Scientist: A loop glutamate, flanked by a methionine and a tyrosine, stands out at this site on Csl4, a component of the archaeal exosome. The target sequence is: MKQPGDVLASAMEYMPGKGVYEDNGELIAGVCGIVKEDTENMIISIEPSVSVPVEVKEGDKVFGKIQSVRDSMVSVEVLKVKGVKRSIGNYTVGTLHIAKMSKDFVSNIRELYQINDLIQATVIKAKPAIELTTSNGDDGVVYAKCDVTHDDLKIVDGKLWSEELRKVVNRKISKQYGKLQV

The starting nanobody is: EVQLLESGGGEVQPGGSLRLSCAASGFTFSIYTMSWYRQAPGKQREWVSYISVLGITKYAESVKGRFTISRDNAKNTLYLQMSSLRAEDTAVYYCAKNGGPRGAPSNEPTVSVWGQGTLVTVKP

Numbering runs sequentially along each chain. How are mutants judged?

Colleague: Against the baseline, the best design so far. Every structure and outcome here is computed, and no affinity is measured. The starting nanobody has no reliable predicted placement.

Scientist: What happens with the binder edits p.Arg102Phe and p.Gly103Leu, in CDR3?

Colleague: The modelled interface deteriorates. Hydrophobic residues replace a charge and a flexible glycine, but neither design docks convincingly, so contacts cannot say why.

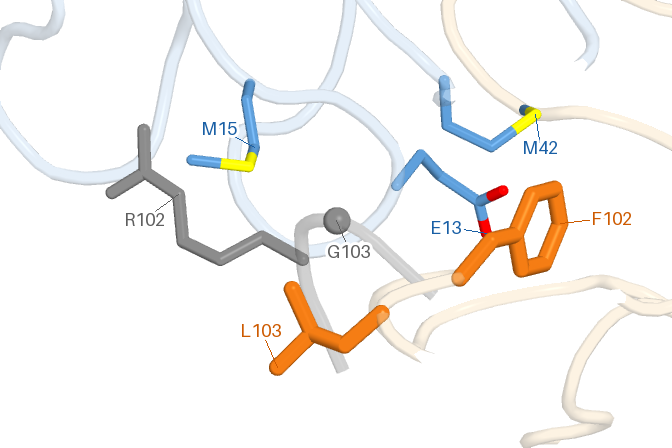
Edits p.Arg102Phe and p.Gly103Leu near target Glu13, Met15 and Met42, with the old binder overlaid on the new pose (old side chains gray, new orange, target blue). In every panel, a dashed line is a polar contact in that particular model; some don't hold up in repeat predictions, and the text doesn't count them.

Scientist: And p.Thr33Phe in CDR1 with p.Pro105Leu in CDR3?

Colleague: Here too the modelled interface deteriorates. Both side chains grow, and the placement remains too uncertain to interpret.

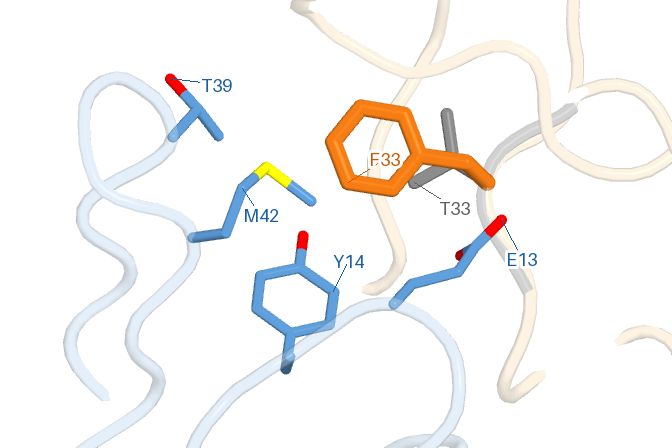
Edit p.Thr33Phe with target Glu13, Tyr14, Thr39 and Met42.

Scientist: What about p.Leu54Tyr in CDR2, plus p.Asn98Tyr and p.Gly103Tyr in CDR3?

Colleague: With these tyrosines, the modelled interface deteriorates. There is still no dependable pose to explain it, and the starting design remains the baseline.

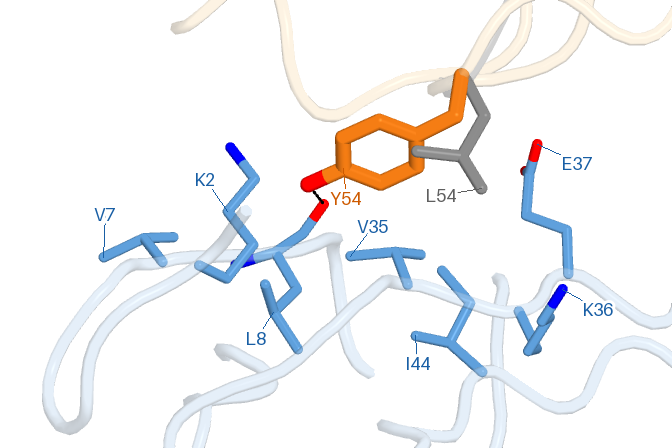
Edit p.Leu54Tyr with target residues including Val35, Lys36 and Glu37.

Scientist: How do p.Tyr32His in CDR1 and p.Thr110Asn in CDR3 fare?

Colleague: The modelled interface improves, and both are carried forward. A pose emerges in which binder His32 grazes target Ser10 and Glu13, while Asn110 has no consistent partner. Such sparse contacts do not reveal which edit matters.

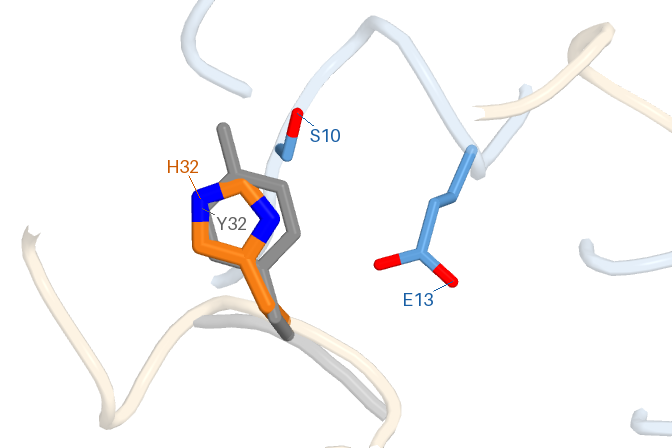
Edit p.Tyr32His beside target Ser10 and Glu13.

Scientist: What does p.Thr33Tyr do alone?

Colleague: The modelled interface is essentially unchanged, so threonine stays. Tyrosine keeps the packing and backbone hydrogen bond with target Glu13 and reaches Tyr14 and Met42, but loses threonine's other hydrogen bond to Glu13. Gains and losses may cancel.

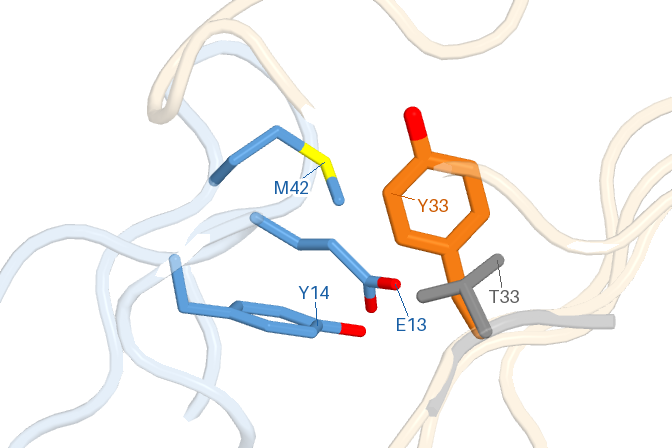
Edit p.Thr33Tyr with target Glu13, Tyr14 and Met42.

Scientist: And p.Thr33Ile, with p.Ile56Thr in CDR2 and p.Pro109Ala in CDR3?

Colleague: The modelled interface improves, so all three join the baseline. Binder Ile33 also gives up threonine's extra bond to target Glu13, but adds packing against Tyr14. Binder Thr56 hydrogen-bonds to target Glu37, where isoleucine only packs, and a hydroxyl plausibly suits that carboxylate better. Position 109 makes no lasting contact either way. Elsewhere, binder Val53 gains a backbone hydrogen bond to target Tyr14, while binder Arg102 and Gly103 release Glu13. No single edit can take the credit.

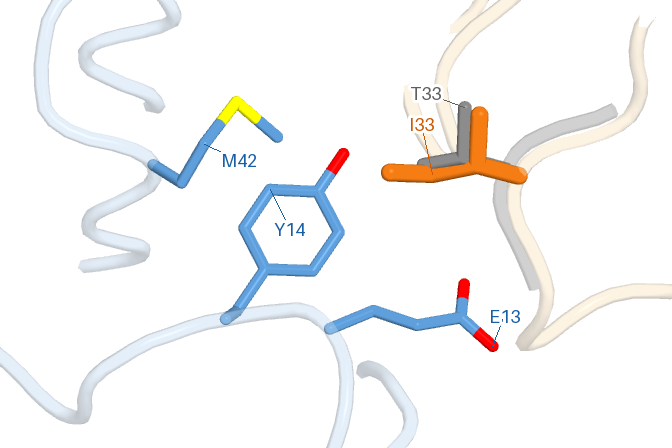
Edit p.Thr33Ile with target Glu13, Tyr14 and Met42.

Scientist: What of p.Pro101Lys and p.Ala104Pro, both in CDR3?

Colleague: The modelled interface improves, and both are kept. Position 101 only brushes target Met12 before and after, and 104 has no stable contact. However, binder Asn98 now rests against target Glu13, and binder Arg102 against Met12. Moving the proline may reshape the loop.

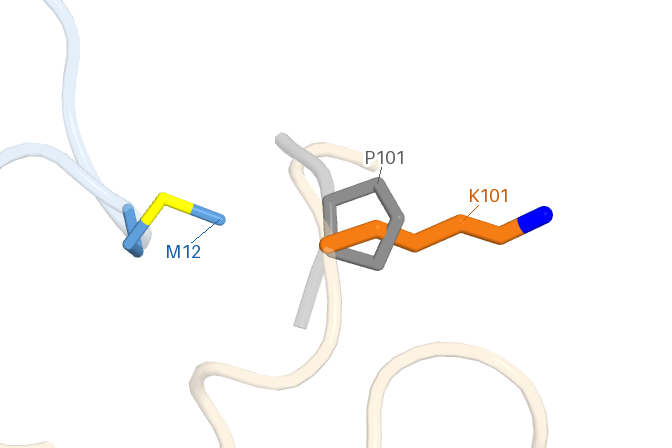
Edit p.Pro101Lys beside target Met12.

Scientist: Suppose the mutant carries p.Leu54Met, p.Thr56Trp and p.Asn98Tyr?

Colleague: The modelled interface deteriorates sharply, and no reliable pose survives. In the baseline, binder Leu54 lies along target Val35, Lys36 and Glu37, binder Thr56 bonds to Glu37, and binder Asn98 meets Glu13. The replacements may not fit, though their effects cannot be separated.

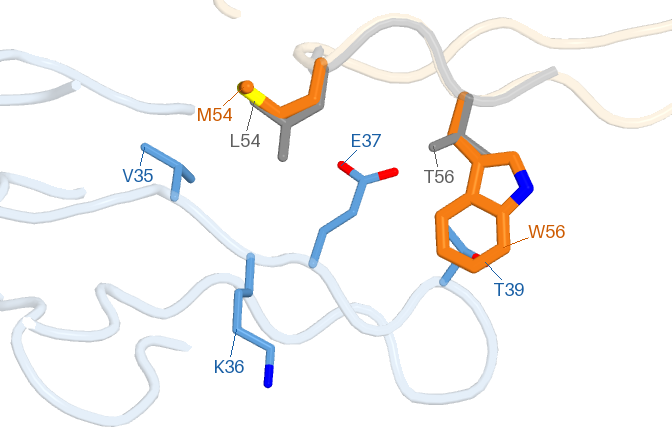
Edits p.Leu54Met and p.Thr56Trp, overlaid on the baseline pose, with target Val35, Lys36, Glu37 and Thr39.

Scientist: What about p.His32Asn with p.Lys101Phe?

Colleague: The modelled interface deteriorates greatly. By now binder His32 packs against target Glu13 and hydrogen-bonds to it, whereas asparagine merely skims it and Ser10. Position 101 stays peripheral, and binder Leu54, Asn98 and Arg102 each lose packing. Histidine's ring may reach the glutamate better, but the phenylalanine could share the blame.

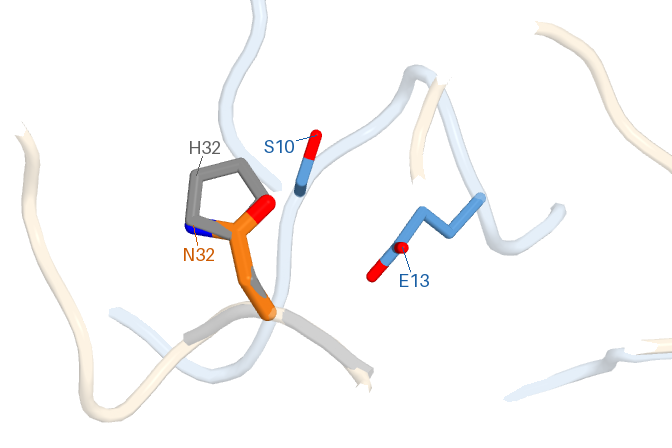
Edit p.His32Asn beside target Ser10 and Glu13.

Scientist: And p.Ser52Phe and p.Lys58Arg in CDR2, with p.Gly103Pro?

Colleague: In that mutant the modelled interface deteriorates. Serine's hydrogen bond to target Glu37 gives way to packing against Glu37, Thr39 and Met42. Arginine bonds to target Thr39, which lysine hardly reaches. Position 103 stays unengaged, but binder Arg102 leaves target Met12. The new contacts apparently do not repay the losses.

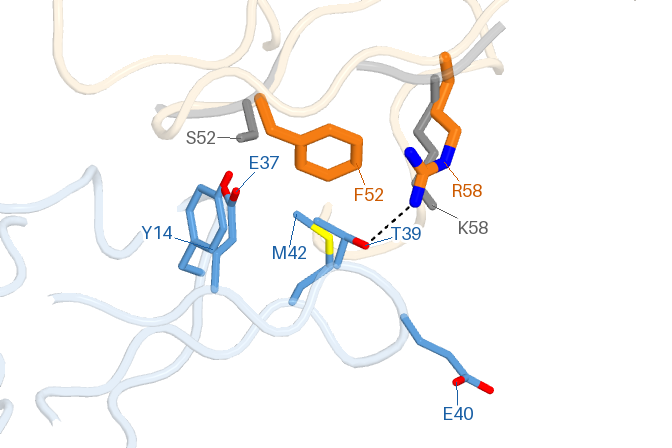
Edits p.Ser52Phe and p.Lys58Arg with target Tyr14, Glu37, Thr39, Glu40 and Met42.

Scientist: How does p.Val53Ile, in CDR2, fare alone?

Colleague: The modelled interface improves, making this the baseline. Isoleucine keeps valine's packing and backbone hydrogen bond with target Tyr14, and exchanges Ala9 for Ile44. Its extra carbon plausibly helps span those hydrophobic side chains. Elsewhere, binder Asn110 gains a hydrogen bond to the target's Met12 backbone, while binder Ile31 lets go of target Val7, Ala9 and Ser10.

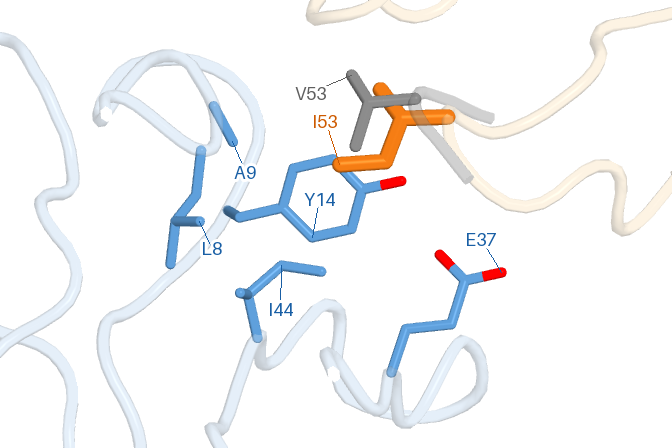
Edit p.Val53Ile with target Leu8, Ala9, Tyr14, Glu37 and Ile44.

Scientist: What follows from p.Ile33Phe with p.Asn107Leu in CDR3?

Colleague: The modelled interface deteriorates severely. Phenylalanine keeps the backbone bond to target Glu13 but shifts its packing from Glu13 to Met42. Neither residue at 107 engages the target. Binder Ile31 regains its contacts, yet Ile53 and Asn110 lose their hydrogen bonds. The ring may nudge the binder out of position, though tyrosine is tolerated there in an earlier baseline and the leucine may contribute.

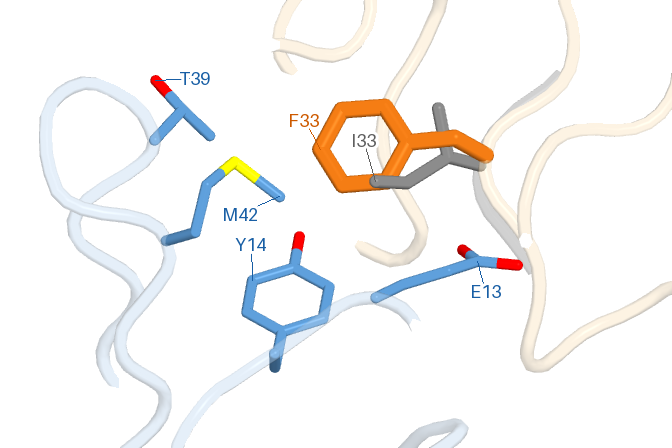
Edit p.Ile33Phe with target Glu13, Tyr14, Thr39 and Met42.

Scientist: And p.Asn110Ile by itself?

Colleague: The modelled interface deteriorates. Asparagine's amide bonds to the target's Met12 backbone, whereas isoleucine has no polar side chain and finds no steady partner. That bond seems to matter more than the packing binder Ile31 and Ile53 recover around target Ala9.

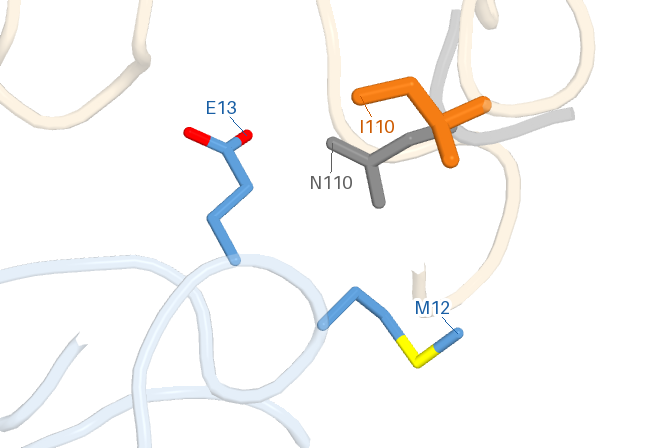
Edit p.Asn110Ile beside target Met12 and Glu13.

Scientist: What about p.Ile53Trp with p.Asn110Val?

Colleague: The modelled interface deteriorates by a wide margin. Tryptophan spreads onto target Lys2, Leu8, Ala9 and Val35 but loses the backbone bond to Tyr14, and valine loses the bond to Met12. Binder Leu54, Thr56 and Asn98 also shed packing, so the large ring may displace its neighbours.

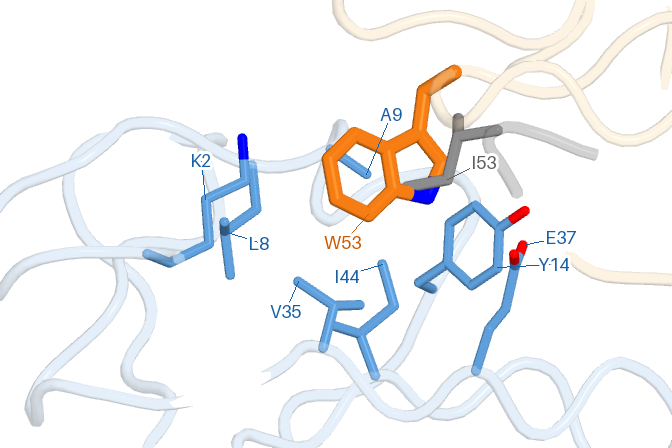
Edit p.Ile53Trp with target residues including Leu8, Ala9, Tyr14, Val35 and Ile44.

Scientist: And p.Ser52Phe with p.Lys58Thr and p.Gly103Met?

Colleague: The modelled interface deteriorates steeply. Phenylalanine again trades serine's bond to target Glu37 for packing, and binder Thr56 loses its bond there too. Positions 58 and 103 lose faint contacts, and binder Arg102 leaves target Ala11 and Met12. Both Phe52 mutants suggest that Glu37 prefers hydroxyl partners, although neither isolates the edit.

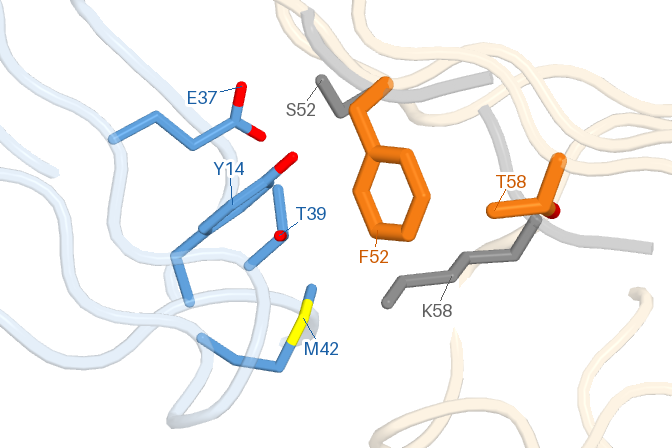
Edits p.Ser52Phe and p.Lys58Thr with target Tyr14, Glu37, Thr39 and Met42.

Scientist: Which design is best overall?

Colleague: The one carrying p.Tyr32His, p.Thr33Ile, p.Val53Ile, p.Ile56Thr, p.Pro101Lys, p.Ala104Pro, p.Pro109Ala and p.Thr110Asn. Its modelled interface is far better than the start's, though predicted with only moderate confidence. Its sequence is: EVQLLESGGGEVQPGGSLRLSCAASGFTFSIHIMSWYRQAPGKQREWVSYISILGTTKYAESVKGRFTISRDNAKNTLYLQMSSLRAEDTAVYYCAKNGGKRGPPSNEANVSVWGQGTLVTVKP

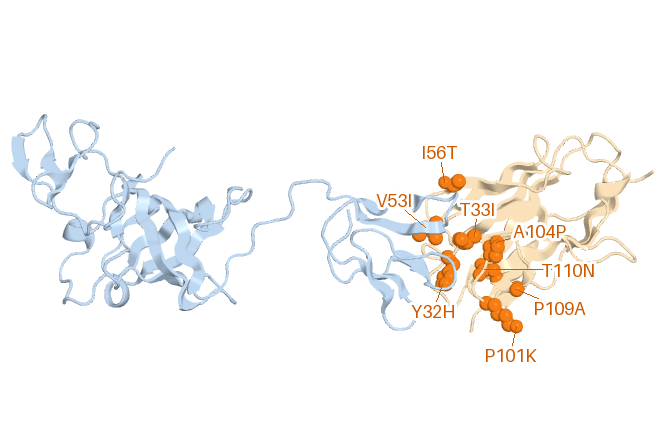
The final complex, with the target pale blue, the binder pale orange and side chains that differ from the start as orange spheres.

Scientist: So what does this target want from a binder?

Colleague: The predictions favor polar partners for two target glutamates. Glu13 takes hydrogen bonds from binder His32 and the backbones of Ile33 and Gly99, with Asn98 packed alongside. Glu37 takes them from small hydroxyl residues, binder Ser52 and Thr56. Medium aliphatic side chains supply packing: binder Ile33 and Ile53 meet target Tyr14, Ile53 also reaches target Ile44, and binder Leu54 covers the strand from Val35 to Glu37. In CDR3, the donors Arg102 and Asn110 hold the target backbone at Ala11 and Met12.

The predictions disfavor a hydrophobic replacement for Asn110, and no mutant with an aromatic at binder position 33, 52, 53, 54, 56 or 98 improves, though most carry other edits. Avoid buying broader packing at the cost of the surrounding hydrogen bonds.